# A helical minibinder against a Pseudomonas DUF3077 protein

The target was a DUF3077 domain-containing protein from Pseudomonas, possibly a single domain of it. The site was a largely helical surface, rich in leucine and alanine and bordered by polar and charged residues. The binder was an 88-residue design with three helices.

Target sequence: MQMFVVAPDINPEAIAIQTYETFSSVSILLLDLADSLEDTPRHLAMAIYQLSEMGLLLAEKALDSEHAVAMNG

Starting binder sequence: SAERVRELLKAPEELIEIVVRLLEGNGEDLLDRLEEAYEALLEILENAPPEEISEEEKKEQIESLRKFWEEQMKKLKDEERKKKRRKS

Here is the predicted structure of the unmutated complex.
């Protein structure tokens, strides 16, 4: 039996906001981490950071699409 | 919609796992894992519907992502070469 208190994050807008915030947190963490690293680990951290920035763009686009539907509805 | 956003949520979890492995010093095959994350994000971008991103912007973002990937892989290869030179 599932507890109904688990359902609030199924909302598409709430999920989009969570995804956006998660990518944003990852990007901030990785930028700070890369600044403290050198050589191969630094380049790996920068690569992860750049992927996170792409994910942030995709999450932002999804969130904007959800907001446009909600405003017109 | 919700399924697309939930699919995107998996990507940051994958990236966090790669960071953890980097910090633990479990760095073998990190490039392979990073390539898998890159391919997953590229697929999500390619499959993004036009109401989320125009085909023109999608093409621009795909080119940007591929250029970034090539540049990062070149940097990692150059760093390996520099390490070998310094030993001699």
């Amino acid at each position: 039996m599932q507890m109904f208190v688990v359902a609030p994050d199924i909302n598409p807008e709430a999920i989009a906001i969570q995804t956006y915030e998660t990518f944003s947190s990852v990007s901030i963490l990785l930028l700070d981490l890369a600044d403290s690293l050198e050589d191969t680990p630094r380049h790996l951290a920068m690569a992860i950071y750049q992927l996170s920035e792409m994910g942030l763009l995709l999450a932002e686009k999804a969130l904007d699409s959800e907001h446009a539907v909600a405003m017109n509805g | 919609s919700a399924e697309r956003v939930r699919e995107l949520l998996k990507a940051p979890e994958e990236l966090i796992e790669i960071v953890v492995r980097l910090l633990e010093g479990n760095g073998e095959d990190l490039l392979d894992r990073l390539e898998e994350a890159y391919e997953a994000l590229l697929e999500i971008l390619e499959n993004a519907p036009p109401e989320e991103i125009s085909e023109e912007e999608k093409k621009e973002q795909i080119e940007s992502l591929r250029k970034f990937w090539e540049e990062q892989m070149k940097k990692l290869k150059d760093e390996e070469r520099k390490k070998k030179r310094r030993k001699s």

Structures and outcomes were computed, not measured, with each effect judged by comparing the scores of modelled interfaces. Every mutant was made from the current lead, the best design up to that point, and compared with it.

## The start of helix 1 and outlying positions

The first mutant combined V5E and R6D in helix 1. Val5 had rested on target Ile15 and Ala16, and Arg6 on the same isoleucine. Predicted affinity was essentially unchanged, and the starting design stayed. Glu5 lay against target Pro12 and Ile15, near the like charge of Glu66, while Asp6 made no lasting contact. This edge apparently tolerated some charge.

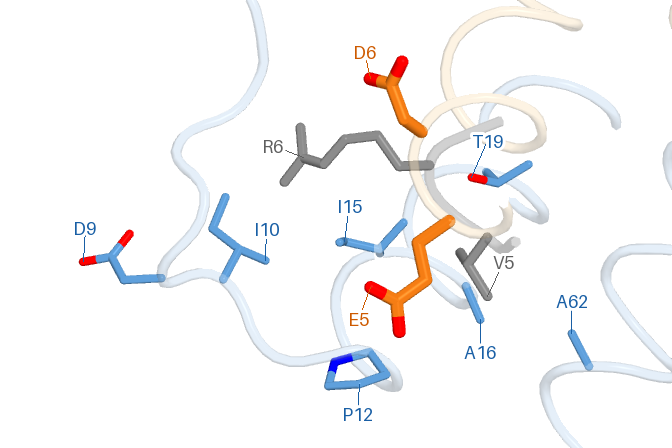
V5E and R6D near target Pro12, Ile15 and Ala16, with old side chains gray, new ones orange and target residues blue. These views use one predicted model apiece and draw its polar contacts as dashes; the text goes by what most predictions agree on, which may be fewer bonds.

E51L changed a loop glutamate that grazed target Ser65, and Q72M a helix 3 glutamine that brushed target His43 and Ala47. The pair scored below the current lead. The binder could not be placed reliably, so no contacts explained the loss.

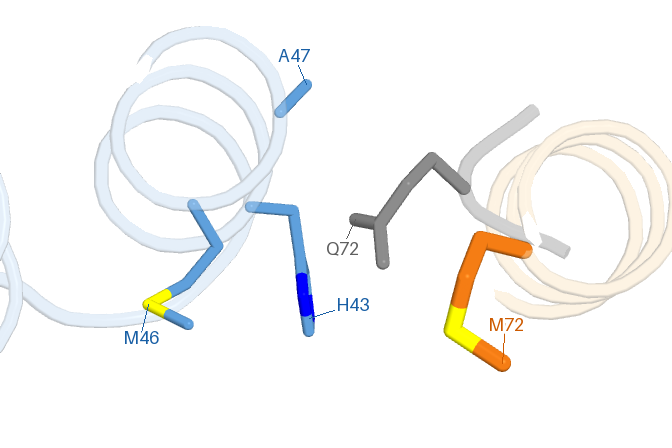
Q72M, laid onto the earlier design's pose, beside target His43, Met46 and Ala47.

V5L and L9K replaced the valine on target Ile15 and Ala16 and a helix 1 leucine on target Thr19. Predicted affinity increased, and both replacements were carried forward. Leu5 kept the valine's partners and added target Pro12 and Ala62, while Lys9 lay against target Gln18. The longer leucine plausibly bridged two stretches of the target, though its share could not be separated from the lysine's.

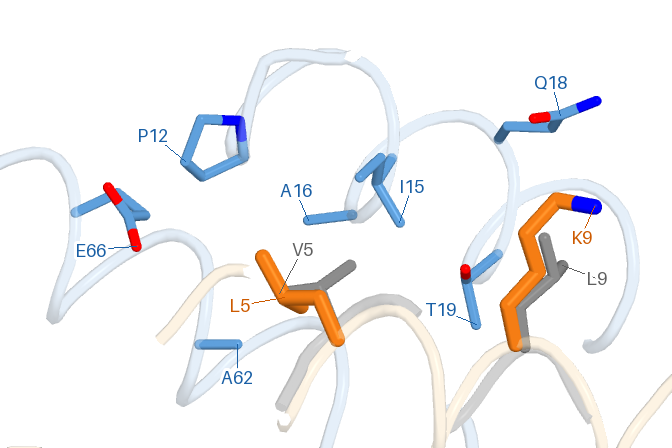
V5L and L9K among target Pro12, Ile15, Ala16, Gln18, Thr19 and Ala62.

L5K exchanged that bridging leucine, and L30S a helix 2 leucine resting on target Leu44. Together they decreased predicted affinity. Lys5 formed a salt bridge with target Glu66 but gave up the leucine's packing, and Ser30 had no steady partner. One ion pair probably could not repay the nonpolar contact lost at both positions.

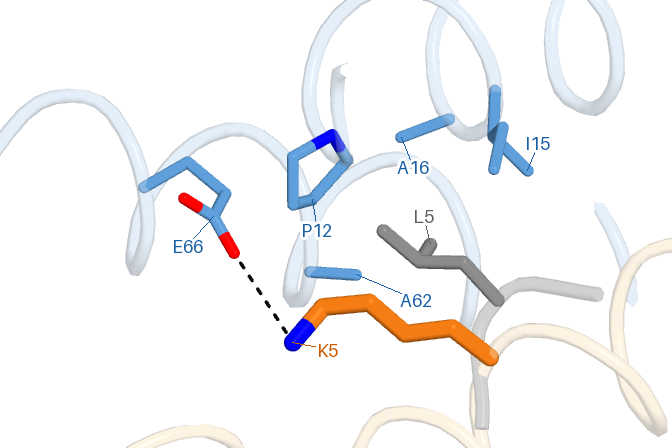
L5K with target Pro12, Ile15, Ala16, Ala62 and Glu66.

L5I altered the same leucine, alongside P12W at a helix 1 proline seated on target Thr22 and Phe23. This mutant scored below the current lead. Ile5 touched only target Ala16 and Thr19. Trp12 reached target Phe23, Val26 and Ser52, but binder Ala11 and Leu15 lost their hold on Phe23. The large ring may have displaced its neighbours, or isoleucine's branching may have fitted less well.

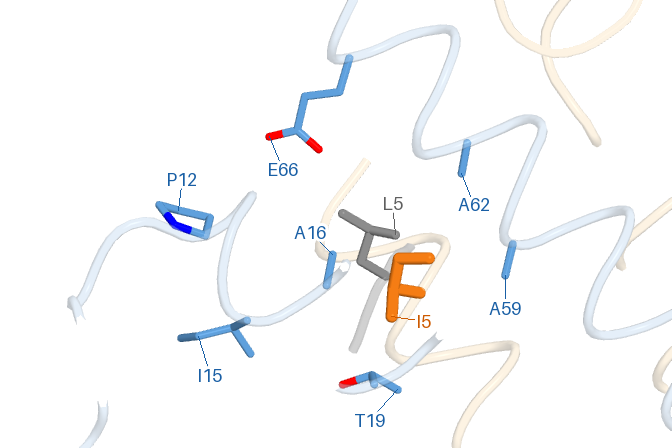
L5I amid target Pro12, Ile15, Ala16, Thr19 and Ala62.

## The face of helix 1 and the acidic residues around the loop

V19A shortened a helix 1 valine lying on target Leu30 and Ile48, while E51Y replaced the loop glutamate near target Ser65. Predicted affinity decreased sharply, and no dependable binding arrangement emerged. A gap in the hydrophobic face was a reasonable guess, but the tyrosine could also have contributed.

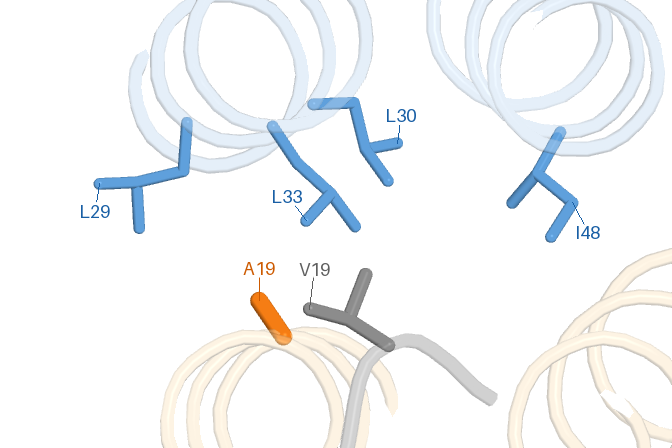
V19A facing target Leu29, Leu30, Leu33 and Ile48.

Next came L8I with E57K. Binder Leu8 had nestled among target Thr19, Phe23, Leu58 and Ala59, and Glu57 in helix 3 had formed a salt bridge with target Lys61. The mutant scored far below the current lead. Ile8 only skimmed target Thr19, Phe23 and Ala62, and Lys57 found no stable partner. Both looser packing and the reversed charge were likely costs.

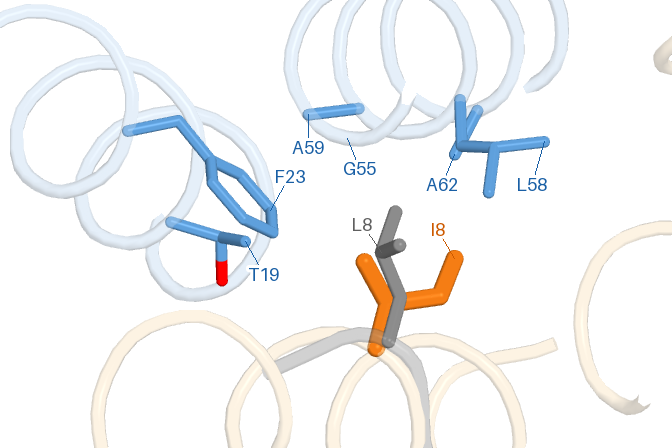
L8I surrounded by target Thr19, Phe23, Leu58, Ala59 and Ala62.

## Helix 3 and the central hydrophobic surface

F68N and Q72N put two asparagines in helix 3, where Phe68 had covered target Ala47 and Gln50, and Gln72 had lightly touched target His43. The result scored above the current lead and took its place. Asn68 stayed against target Gln50, while Asn72 hydrogen-bonded to that glutamine and met target Ala47. Short amides seemed to suit this partly polar border, though neither was tested alone.

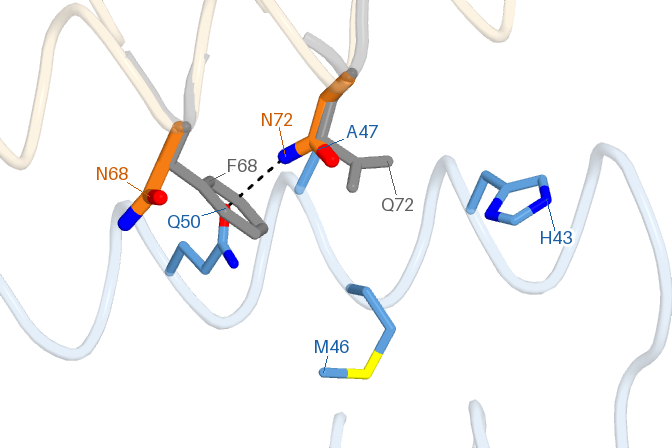
F68N and Q72N opposite target His43, Met46, Ala47 and Gln50.

L22V trimmed a helix 1 leucine contacting target Pro41, Leu44 and Ala45, and L45Y enlarged a helix 2 leucine on target Met54 and Leu58. A large decrease in predicted affinity followed. The modelled complex was too uncertain to read; valine may have underfilled one patch, or tyrosine crowded the other.

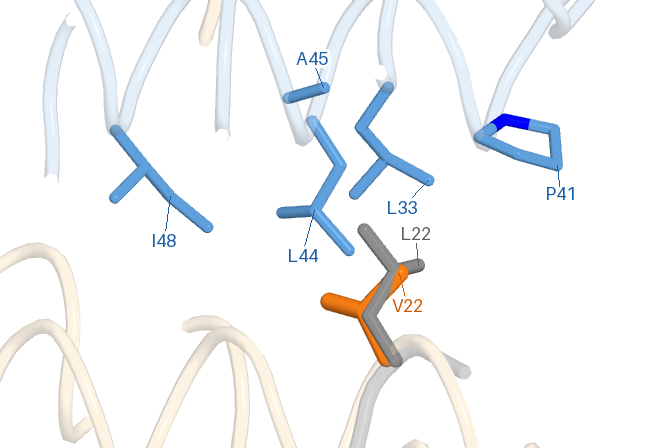
L22V near target Pro41, Leu44 and Ala45.

P12F and L76F introduced rings in place of the proline on target Thr22 and Phe23 and a helix 3 leucine on target His43 and Leu44. Predicted affinity decreased. Phe12 reached target Phe23, Val26 and Ser52, and Phe76 met target Thr40 and Leu44. As with the earlier tryptophan, binder Leu8 lost target Thr19, suggesting, without isolating the cause, that bulk at position 12 shifted helix 1.

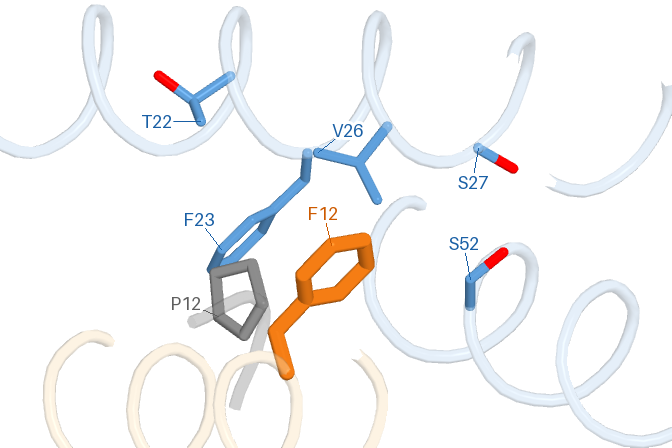
P12F against target Thr22, Phe23, Val26 and Ser52.

A37E changed a helix 2 alanine at the fringe of target Leu51, and E79Q neutralized a helix 3 glutamate lying on target His43. The mutant scored level with the current lead and was not kept. Glu37 remained peripheral, while Gln79 moved to target Asp39 and Thr40, apparently an even trade.

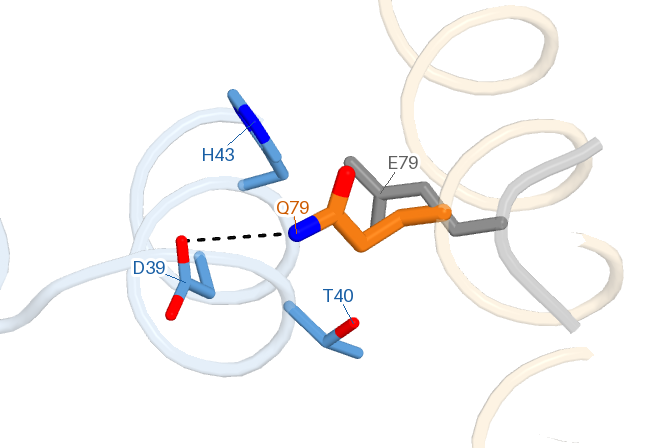
E79Q alongside target Asp39, Thr40 and His43.

## The binder's loop and helix 2

E52K reversed the charge of a loop glutamate resting on target Ala62, and E57D shortened the acid paired with target Lys61. Predicted affinity decreased steeply, leaving no trustworthy placement of the binder. Lys52 might have repelled the target lysine, and aspartate, despite keeping the charge, might have lacked the reach for a salt bridge.

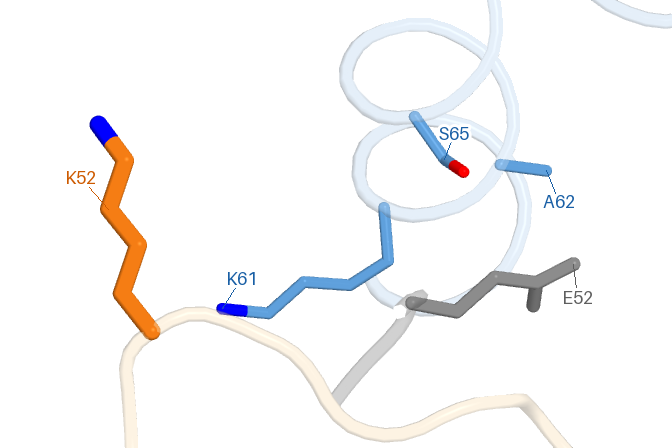
E52K, superimposed on the earlier design's pose, near target Lys61, Ala62 and Ser65.

In helix 2, L31N replaced a leucine just touching target Leu44, and L34V one set against target Ile48 and Leu51. This pair scored far below the current lead. Asn31 still grazed target Leu44, and Val34 retained only target Ile48. Such modest changes hardly explained so large a loss; the leucines may also have supported the binder's own fold, since both replacements are poorer helix formers.

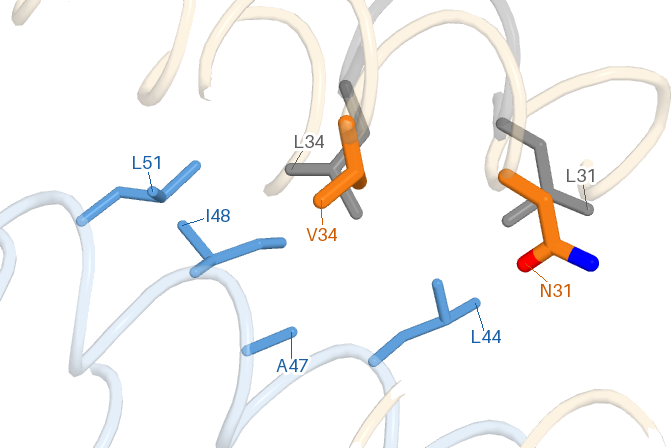
L31N and L34V across from target Leu44, Ala47, Ile48 and Leu51.

P12A exchanged the proline on target Thr22 and Phe23, together with E51Q in the loop near target Ser65. Predicted affinity held about steady, and the current lead remained. Ala12 kept both of the proline's partners, whereas Gln51 made no persistent contact. Small size seemed to matter more at position 12 than the proline ring itself.

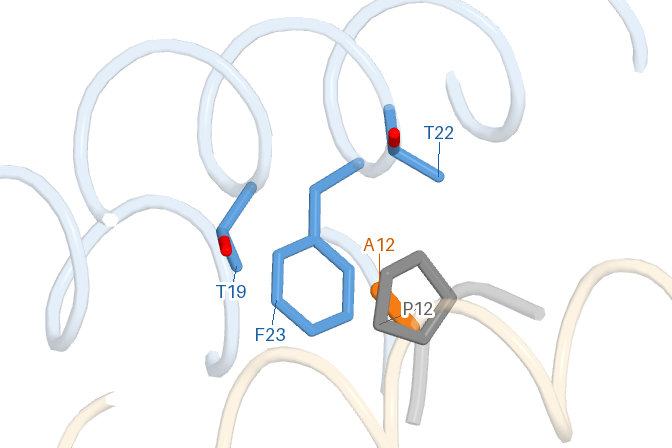
P12A next to target Thr19, Thr22 and Phe23.

## The two ends of the interface

A37R and E79Y placed larger side chains at the alanine bordering target Leu51 and the glutamate on target His43. The mutant scored below the current lead. Arg37 stayed marginal, Tyr79 lay on target Asp39 and Thr40, and the hydrogen bond to target Gln50 passed from binder Asn72 to Asn68. Glutamine at position 79 had found the same partners without evident penalty, so the contacts offered no clear cause.

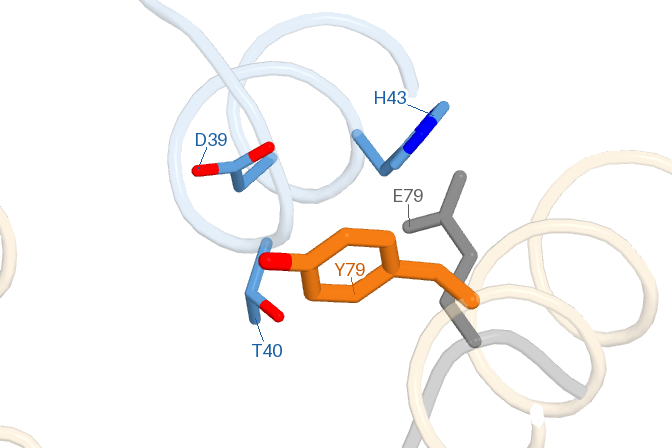
E79Y, with the old binder laid onto the new pose, by target Asp39, Thr40 and His43.

L8V shortened the leucine among target Thr19, Phe23, Leu58 and Ala59, while E57A removed the acid facing target Lys61. Predicted affinity decreased greatly, and the binder's position became uncertain. Substituting these two positions was thus costly even without a charge reversal, although lost packing and the lost salt bridge remained inseparable.

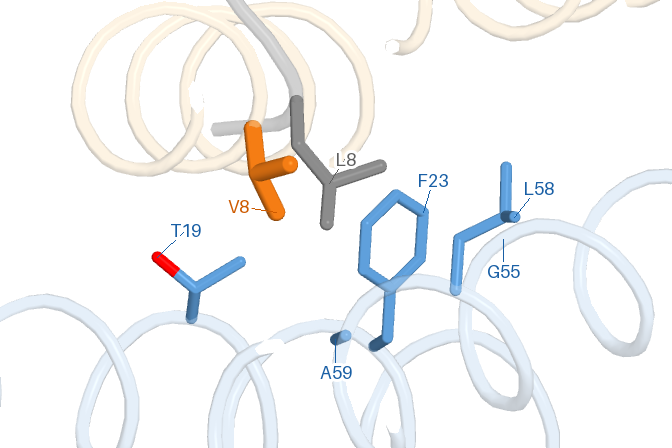
L8V among target Thr19, Phe23, Leu58 and Ala59.

L76A and E79S reduced two helix 3 side chains, the leucine on target His43 and Leu44 and the glutamate on that same histidine. Predicted affinity increased, and both were kept. Ala76 still touched target Leu44 and gained a backbone hydrogen bond with target Thr40; Ser79 met target Asp39 and hydrogen-bonded to His43. Elsewhere, binder Trp69 gained target Ala47, and binder Asn72 gained target Met46. Smaller residues probably let helix 3 settle closer, and removing an acid near target Asp39 may have helped, though the mutant carrying E79Q had shown no benefit.

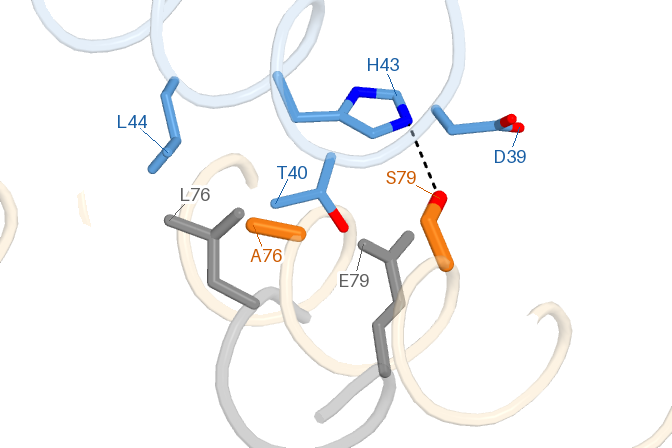
L76A and E79S with target Asp39, Thr40, His43 and Leu44.

## The interface as a whole

That mutant was the best overall. It carried V5L, L9K, F68N, Q72N, L76A and E79S, scored far above the starting design, and had a confidently predicted interface.

Final binder sequence: SAERLRELKKAPEELIEIVVRLLEGNGEDLLDRLEEAYEALLEILENAPPEEISEEEKKEQIESLRKNWEENMKKAKDSERKKKRRKS

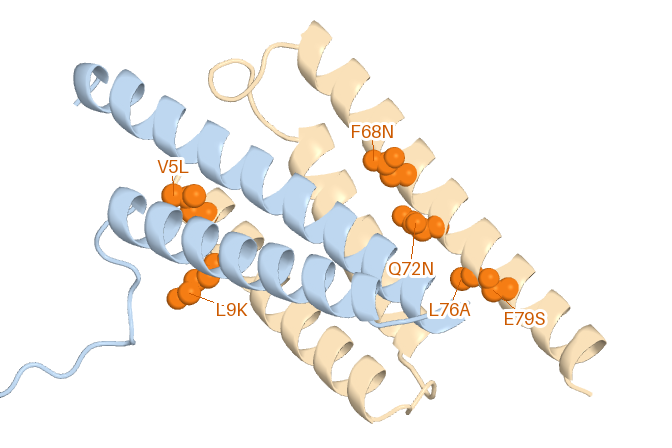
The final complex, with the target pale blue, the binder pale orange and side chains that differ from the start as orange spheres.

The predictions favored a continuous, closely fitted hydrophobic face. Binder Leu8, Leu15, Val19 and Leu22 in helix 1, with Leu34, Tyr38, Leu41 and Leu45 in helix 2, covered the surface around target Phe23, Leu44, Ile48, Leu51 and Leu58. The best-scoring designs had leucine at binder positions 5 and 31, a small residue at 12, and glutamates at 52 and 57, the latter paired with target Lys61. Along helix 3, short side chains were favored: asparagines at 68 and 72 near target Gln50, and alanine at 76 and serine at 79 near target Thr40 and His43.

Because replacements came in pairs, each single-position preference remained an inference. Within that limit, the predictions argued against shrinking or reshaping the aliphatic contacts of helices 1 and 2, trading them for polar groups, putting aromatic rings at position 12, and shortening or reversing the acids facing target Lys61.